# An antibody Fv against a MIP18 family-like protein

A phenylalanine sits between a proline and a cysteine on a loop of the target, a MIP18 family-like domain-containing protein from Chloroflexota. Both the heavy chain (HC) and the light chain (LC) of an antibody Fv gather around it.

Target sequence: MTENTEDVVLEALRGVIDPEIGLNVVELGLIRDLEVENGHTKITMILTTPFCPYGPAMIEQVRRTADEASGGTTEVEIGTELWDPSMMEEGAGGDWGLF

Starting Fv: VH: QVQLQESGAGLVKPSETLSLTCGVAGGSSSKALYSWIRQPPGKGLEWIGEIYGSDETNYNPSLKSRVTISVDTSKSQFSLKLSSVTAADTAVYYCARIESDRFEGESTQYWGQGTLVTVSS VL: DIQMTQSPSILSASVGDRVTITCRASQSIYLFLAWYQQKPGKAPTLVIYDASSRASGVPSRFSGTESGTEFTLTISSLQPDDFATYYCQQITSDPSTFGQGTKLEIK

Structure prediction before any mutation:
């Protein structure tokens, strides 16, 4: 079985919490793409709402967490998809903190 | 419909504290970002600070030692105190409320009409 | 602090013209930029948020674009109601900052 650095980085990102919702960025479906190549990680990320006061801090935390998990460098792009609750992982967080 | 109205003394003496209140009518119970912005006569806008919810403040570093922003949810008000004022603090002061809707991906802003505060002997 | 450099400071134009106003950030601000319109004696009003999204009730002649750290507000066919001062604001870090403004005047 081939170990996948992308899976290691993705699991580490579960440690990054959206402070407004109290769920992690992976279970919220905010990580839209993640690729690791030659020690460099490219992440496409979105936010749950416009004007999110925690947005900049979460982006930096994602970047740092990915650096630590991969041992390399990371670039984060902000995607243009509008977040929708259907992007969440099955069973994530229950329904109450979001609605 | 949300409406914001600034109130407070329009004239403040140097070295004293500028104190303003923003009344919020028609606001929802959802979290919102409340901000204070000022504009010296004939000049541009300057962000003073913000409070998210009732306790998460963030202030302009150039003003941080002199600024307090707080919320009184029981009165639907939020306030600004700026201590040790000088003539440089003369400006129109605006309060604002930013609401966002996760389902619509929309953001709505409400601004007060502004109040001039003059710092003069 | 992130500096927002807005240009031009004054723009003279006629009704029907296509006009552009530019803000440049001193470092990456992703899409976290808003554009405001302000008329004399009035509070600013939101025109564009998240670099390119029009606020509710804003006419489709207003548009925003982003390329790297450069942000542009475009009015495709200027109307009499559009003569005002325009500001950009970045909201990505502590503190939030405004550009210095562009006064759009009738020619």
């Amino acid at each position: 079985m081939t170990e996948n650095t992308e899976d290691v980085v993705l699991e580490a990102l579960r440690g990054v919490i959206d402070p407004e919702i109290g769920l992690n960025v992976v279970e919220l479906g905010l990580i839209r793409d993640l690729e690791v190549e030659n020690g460099h990680t490219k992440i496409t990320m979105i936010l749950t709402t416009p004007f999110c006061p925690y947005g900049p801090a979460m982006i930096e935390q994602v970047r740092r967490t990915a650096d630590e998990a991969s041992g390399g460098t990371t670039e984060v792009e902000i995607g243009t998809e509008l977040w929708d609750p259907s992007m969440m992982e099955e069973g994530a967080g229950g329904d109450w903190g979001l609605f | 419909q949300v409406q914001l109205q600034e109130s407070g003394a329009g004239l403040v003496k140097p070295s004293e504290t500028l104190s303003l209140t923003c009344g919020v009518a028609g606001g929802s119970s959802s979290k919102a970002l409340y901000s204070w912005i000022r504009q010296p006569p004939g000049k541009g806008l300057e962000w003073i600070g913000e409070i998210y919810g009732s306790d998460e403040t963030n202030y302009n570093p150039s003003l941080k030692s002199r600024v307090t922003i707080s919320v009184d949810t029981s009165k639907s008000q939020f306030s600004l105190k700026l201590s040790s004022v000088t003539a440089a603090d003369t400006a129109v002061y605006y309060c604002a409320r930013i609401e966002s809707d996760r389902f619509e991906g929309e953001s709505t802003q409400y601004w007060g009409q502004g109040t001039l505060v003059t710092v003069s002997s | 602090d992130i500096q927002m450099t807005q240009s031009p400071s004054i723009l003279s134009a006629s009704v029907g013209d296509r006009v552009t106003i530019t803000c440049r950030a001193s470092q990456s601000i992703y899409l976290f930029l808003a554009w405001y319109q302000q008329k004399p004696g009035k509070a600013p009003t939101l025109v564009i948020y998240d670099a390119s999204s029009r606020a509710s009730g804003v006419p489709s002649r207003f548009s925003g674009t982003e390329s790297g750290t450069e942000f542009t507000l475009t009015i495709s066919s200027l109307q009499p109601d559009d003569f005002a001062t325009y500001y950009c604001q970045q909201i990505t870090s502590d503190p939030s900052t405004f550009g210095q403004g562009t006064k759009l005047e009738i020619k």

Every structure here is predicted, and every effect on binding is computed from those structures rather than measured. Numbering is sequential along each chain and follows no antibody scheme. Each round makes one edit to the baseline, the best design so far.

## The CDR-H3 and CDR-L3 loops

Does HC R102Y damage the interface? Yes, predicted binding suffers, and the starting design remains the baseline. This CDR-H3 arginine forms a salt bridge with target E20 and lies against target I21 and W83. With tyrosine, the complex cannot be placed reliably, perhaps because a neutral ring replaces neither the charge nor the flexible reach.

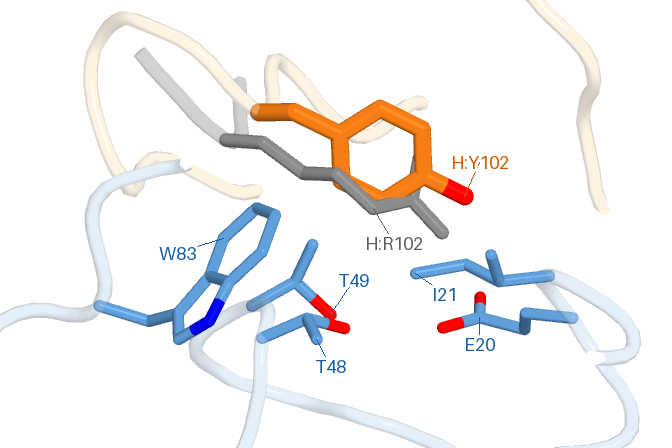
HC R102Y near target E20, I21 and W83, with the old side chain in gray, the new one in orange and target residues in blue. Only one of the repeated predictions is pictured each time, with dashes for its possible hydrogen bonds; some don't hold up in repeat predictions, and the text doesn't count them.

Should LC T92Y be a priority when choosing binders to make? Yes, modelled binding rises, and the edit joins the baseline. Threonine and tyrosine both rest against P56 in a target helix, so this CDR-L3 position keeps its partner. An aromatic face may simply cover the proline ring better than a small branched side chain does.

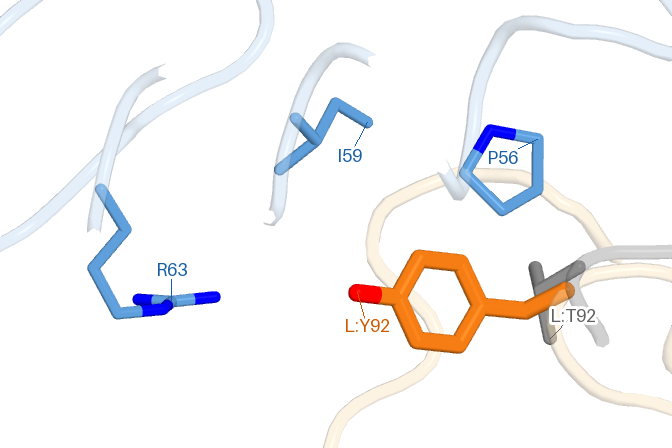
LC T92Y with target P56, I59 and R63.

What would you expect HC E106G to do to binding? It is predicted to weaken it, so glutamate stays. Either residue at this CDR-H3 position only grazes target P50, and HC F103 even gains a contact with target L98. The contacts do not explain the loss, though glycine could make the loop too flexible.

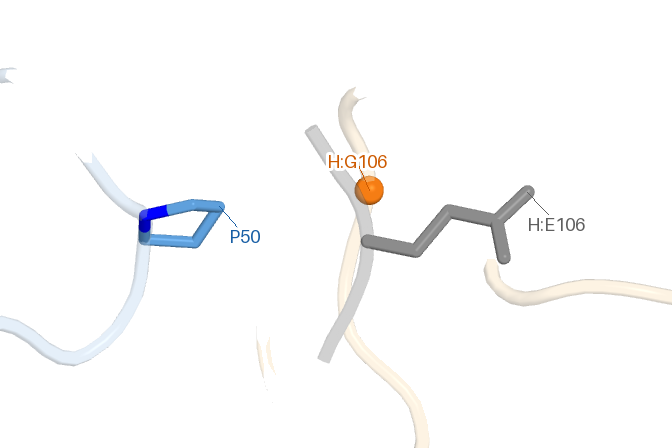
HC E106G beside target P50.

Is it true that LC Y92L leaves binding unaffected? No, computed binding drops sharply, and tyrosine is kept. Its ring lies against target P56, whereas the leucine variant has no dependable binding arrangement. Hydrophobicity alone seems insufficient here, which supports the idea that the proline suits a flat aromatic partner.

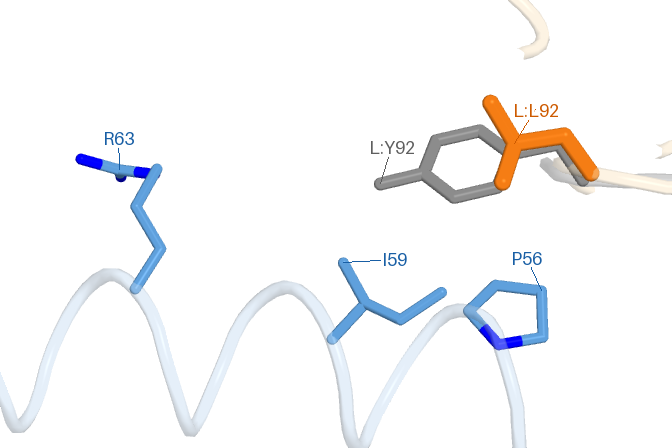
LC Y92L with target P56, I59 and R63.

Is HC R102Y favorable now that the baseline carries LC Y92? No, the prediction is again unfavorable, and arginine stays. Here it touches target I21, T48, T49 and W83 while pairing with target E20. Tyrosine again leaves the placement uncertain, suggesting that the LC edit cannot make up for the arginine.

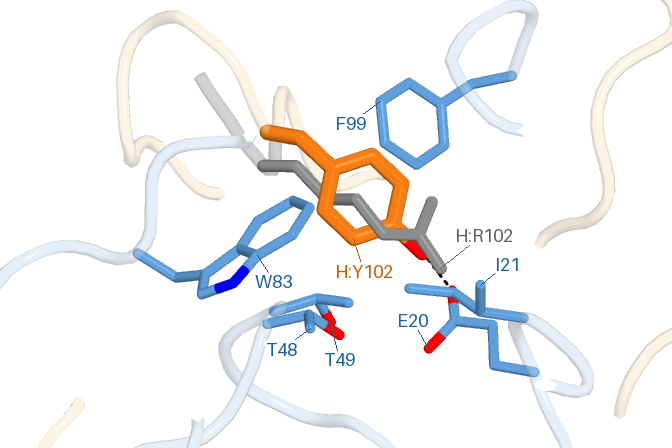
HC R102Y among target E20, I21, T48, T49 and W83.

## CDR-H2 and the flank of CDR-H3

Does HC Y52L harm the interface? Yes, binding is expected to suffer badly, and the edit is dropped. The CDR-H2 tyrosine hydrogen bonds to target E20 and nestles against it and target P53 and Y54. Leucine has neither the hydroxyl nor the ring, which may be why no convincing complex emerges.

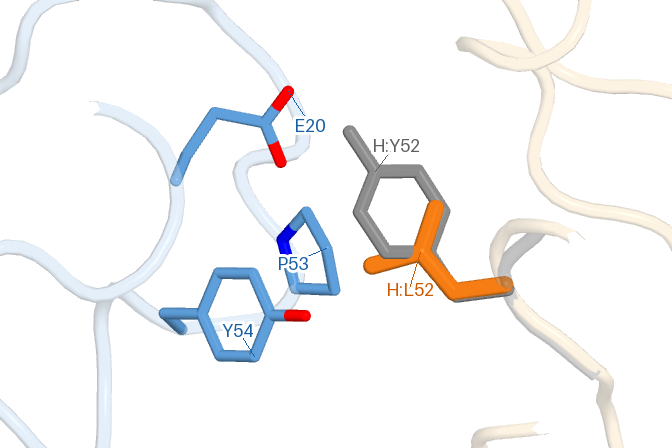
HC Y52L overlaid on the baseline pose, with target E20, P53 and Y54.

Does HC E106I deserve priority? No, predicted binding falls steeply, and the baseline stands. The glutamate only brushes target P50, yet isoleucine leaves the whole docking in doubt. So faint a contact cannot account for this, and an effect on the shape of CDR-H3 is one possibility.

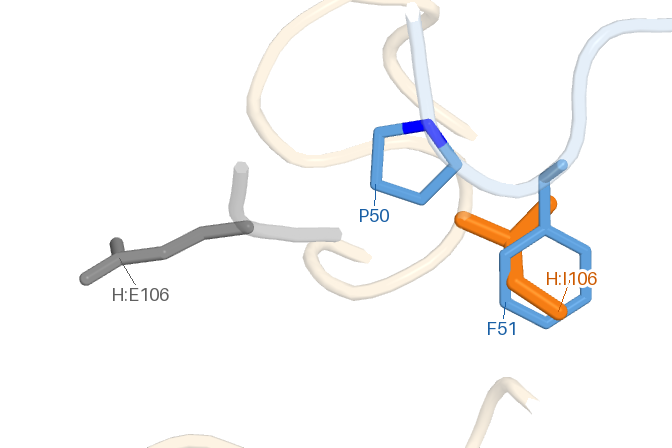
HC E106I overlaid on the baseline pose, near target P50 and F51.

What, if anything, does HC E56D do to binding strength? Probably nothing, according to the prediction, so the baseline keeps glutamate. Both acids hydrogen bond from CDR-H2 to target Y54, so either length appears to serve. Aspartate also leans on that tyrosine, and HC F103 reaches target L98, without evident benefit.

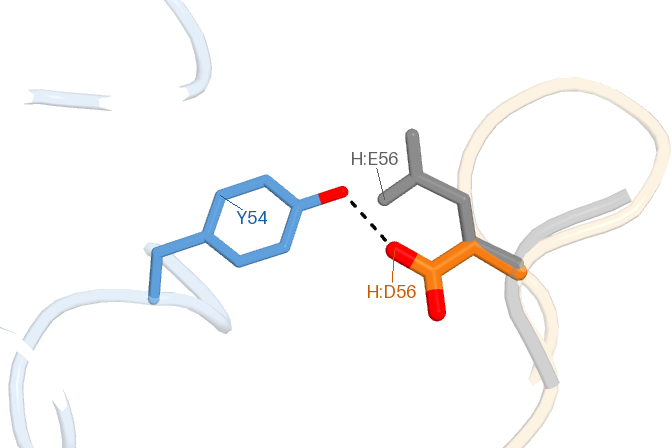
HC E56D beside target Y54.

## CDR-H3 against the target's loops

Would binding be unchanged by HC G105V? No, it drops a long way in the model, and valine is set aside. The glycine lies just within reach of target P50 and L82, while the variant finds no trustworthy fit. Valine branches close to the backbone and may crowd or strain the loop.

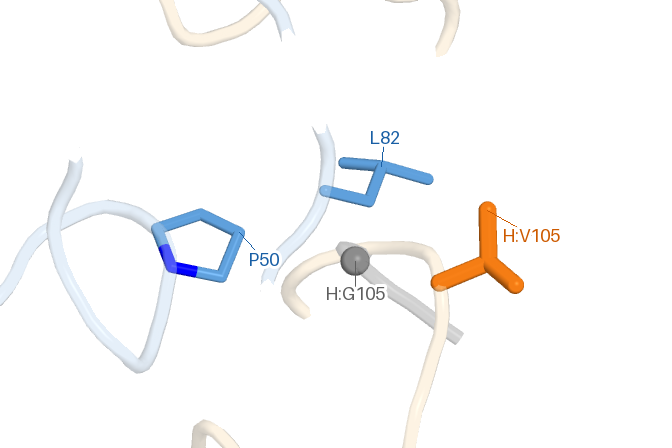
HC G105V with target P50 and L82.

Is HC G105Q a favorable change? Yes, it is predicted to be, and it enters the baseline. Where glycine hardly meets the target, glutamine hydrogen bonds to the backbone of target T48 and lies along target L82. LC D50 also gains contact with target P50. The position seems to have room for a side chain that is slender at its base and polar at its tip.

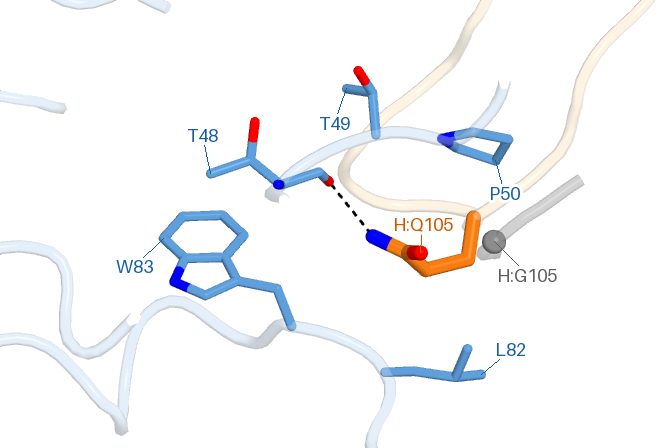
HC G105Q with target T48, P50 and L82.

Is the interface damaged by HC Q105E? Yes, computed binding suffers severely, so glutamine is retained. Glutamate is nearly the same shape, but the complex becomes too uncertain to confirm the contacts with target T48 and L82. A likely reason is that an amide can donate a hydrogen bond to a backbone carbonyl, whereas a carboxylate cannot and is costly to bury.

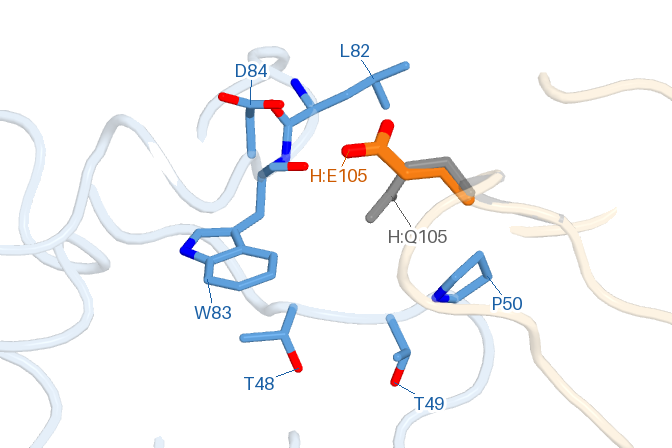
HC Q105E overlaid on the baseline pose, with target T48, L82 and D84.

Should a binder carrying HC R102T be prioritized? No, expected binding falls heavily, and arginine stays. In this baseline it hydrogen bonds to target T48 and stretches across target I21, T49, W83 and F99. The threonine variant cannot be positioned with confidence, and its side chain is probably too short to span that surface.

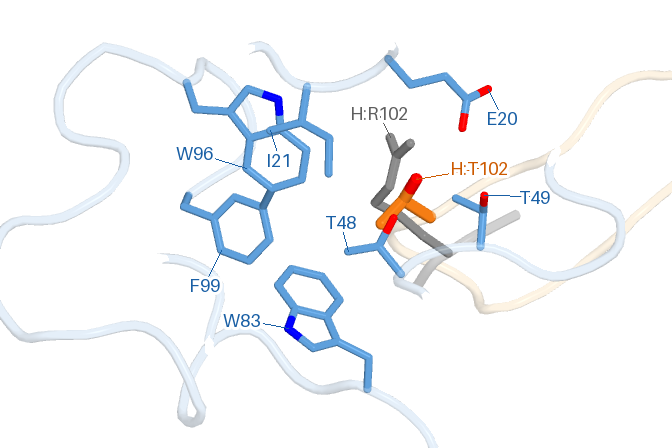
HC R102T among target E20, I21, T48, W83 and F99.

How would you expect binding to respond to HC S107L? It is predicted to stay about the same, and serine is kept. Serine touches target F51, leucine touches both target P50 and F51, and HC R102 picks up target W96. The extra bulk is accommodated, but added contact need not make a better design.

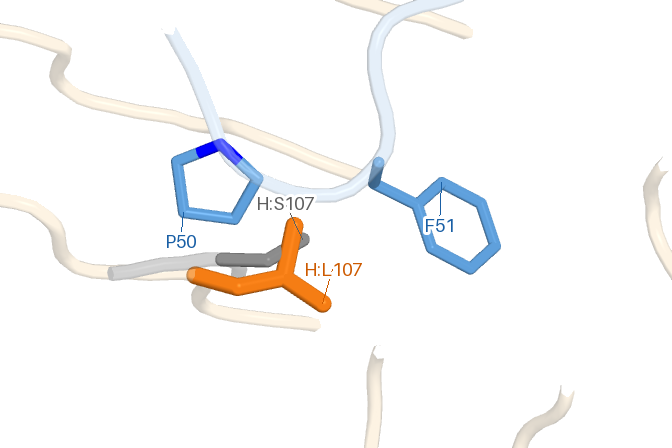
HC S107L beside target P50 and F51.

Is it true that HC E106F makes no difference? No, modelled binding drops greatly, and the edit is discarded. Glutamate still only skims target P50, while phenylalanine gives no credible pose. With glycine, isoleucine and phenylalanine all faring worse, the glutamate may support the loop in a way its target contacts do not reveal.

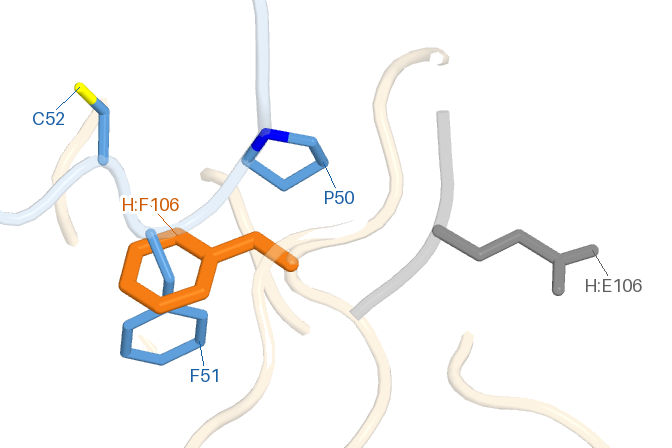
HC E106F overlaid on the baseline pose, near target P50, F51 and C52.

Does HC F103E count as favorable? It is neutral in the prediction and is not carried forward. The phenylalanine rests on target P85 and F99, whereas glutamate makes no consistent contact with the target. Those hydrophobic contacts apparently contribute little.

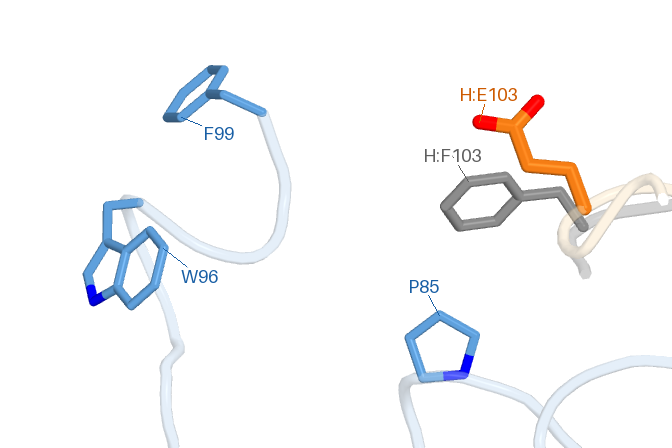
HC F103E with target P85, W96 and F99.

## CDR-L3 at target F51

Does LC I91Y hurt the interface? No, predicted binding benefits, and the variant becomes the baseline. Both side chains meet target F51, and ring against ring may be the better match. Elsewhere, HC Q105 gains contact with target P50, LC D50 loses it, and HC R102 lets go of target T49, so the gain may not be purely local.

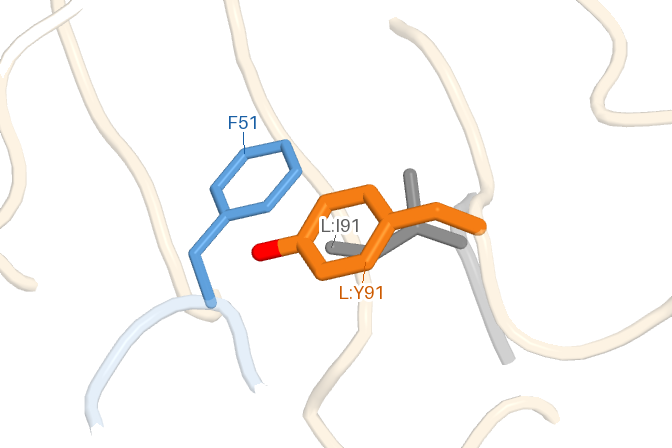
LC I91Y beside target F51.

## The whole interface

The best design overall carries HC G105Q, LC I91Y and LC T92Y. It ranks far above the start, and its interface is predicted with confidence.

Final Fv: VH: QVQLQESGAGLVKPSETLSLTCGVAGGSSSKALYSWIRQPPGKGLEWIGEIYGSDETNYNPSLKSRVTISVDTSKSQFSLKLSSVTAADTAVYYCARIESDRFEQESTQYWGQGTLVTVSS VL: DIQMTQSPSILSASVGDRVTITCRASQSIYLFLAWYQQKPGKAPTLVIYDASSRASGVPSRFSGTESGTEFTLTISSLQPDDFATYYCQQYYSDPSTFGQGTKLEIK

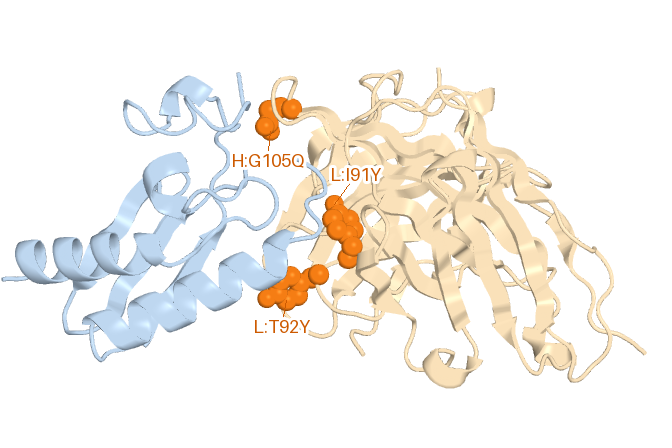
The final complex, with the target in pale blue, the binder in pale orange and the side chains that differ from the start as orange spheres.

The predictions favor aromatic side chains on the LC side, with tyrosine at LC 91 against target F51 and at LC 92 against target P56. Around them, HC I98 and LC Y49 also meet target F51, while LC Y30, L31 and F32 cover the patch around target I59 and I78, although no round tests these positions.

On the HC side, they favor residues that combine packing with a polar bond: tyrosine at HC 52 and arginine at HC 102, both reaching target E20, and glutamine at HC 105 for the backbone of target T48. Glutamate is best left at HC 106 despite its slight contact. There is more freedom at HC 56, 103 and 107, each of which tolerates the edit tried.

The predictions argue against leucine at HC 52 or LC 92, tyrosine or threonine at HC 102, valine or glutamate at HC 105, and glycine or, especially, a bulky hydrophobic side chain at HC 106.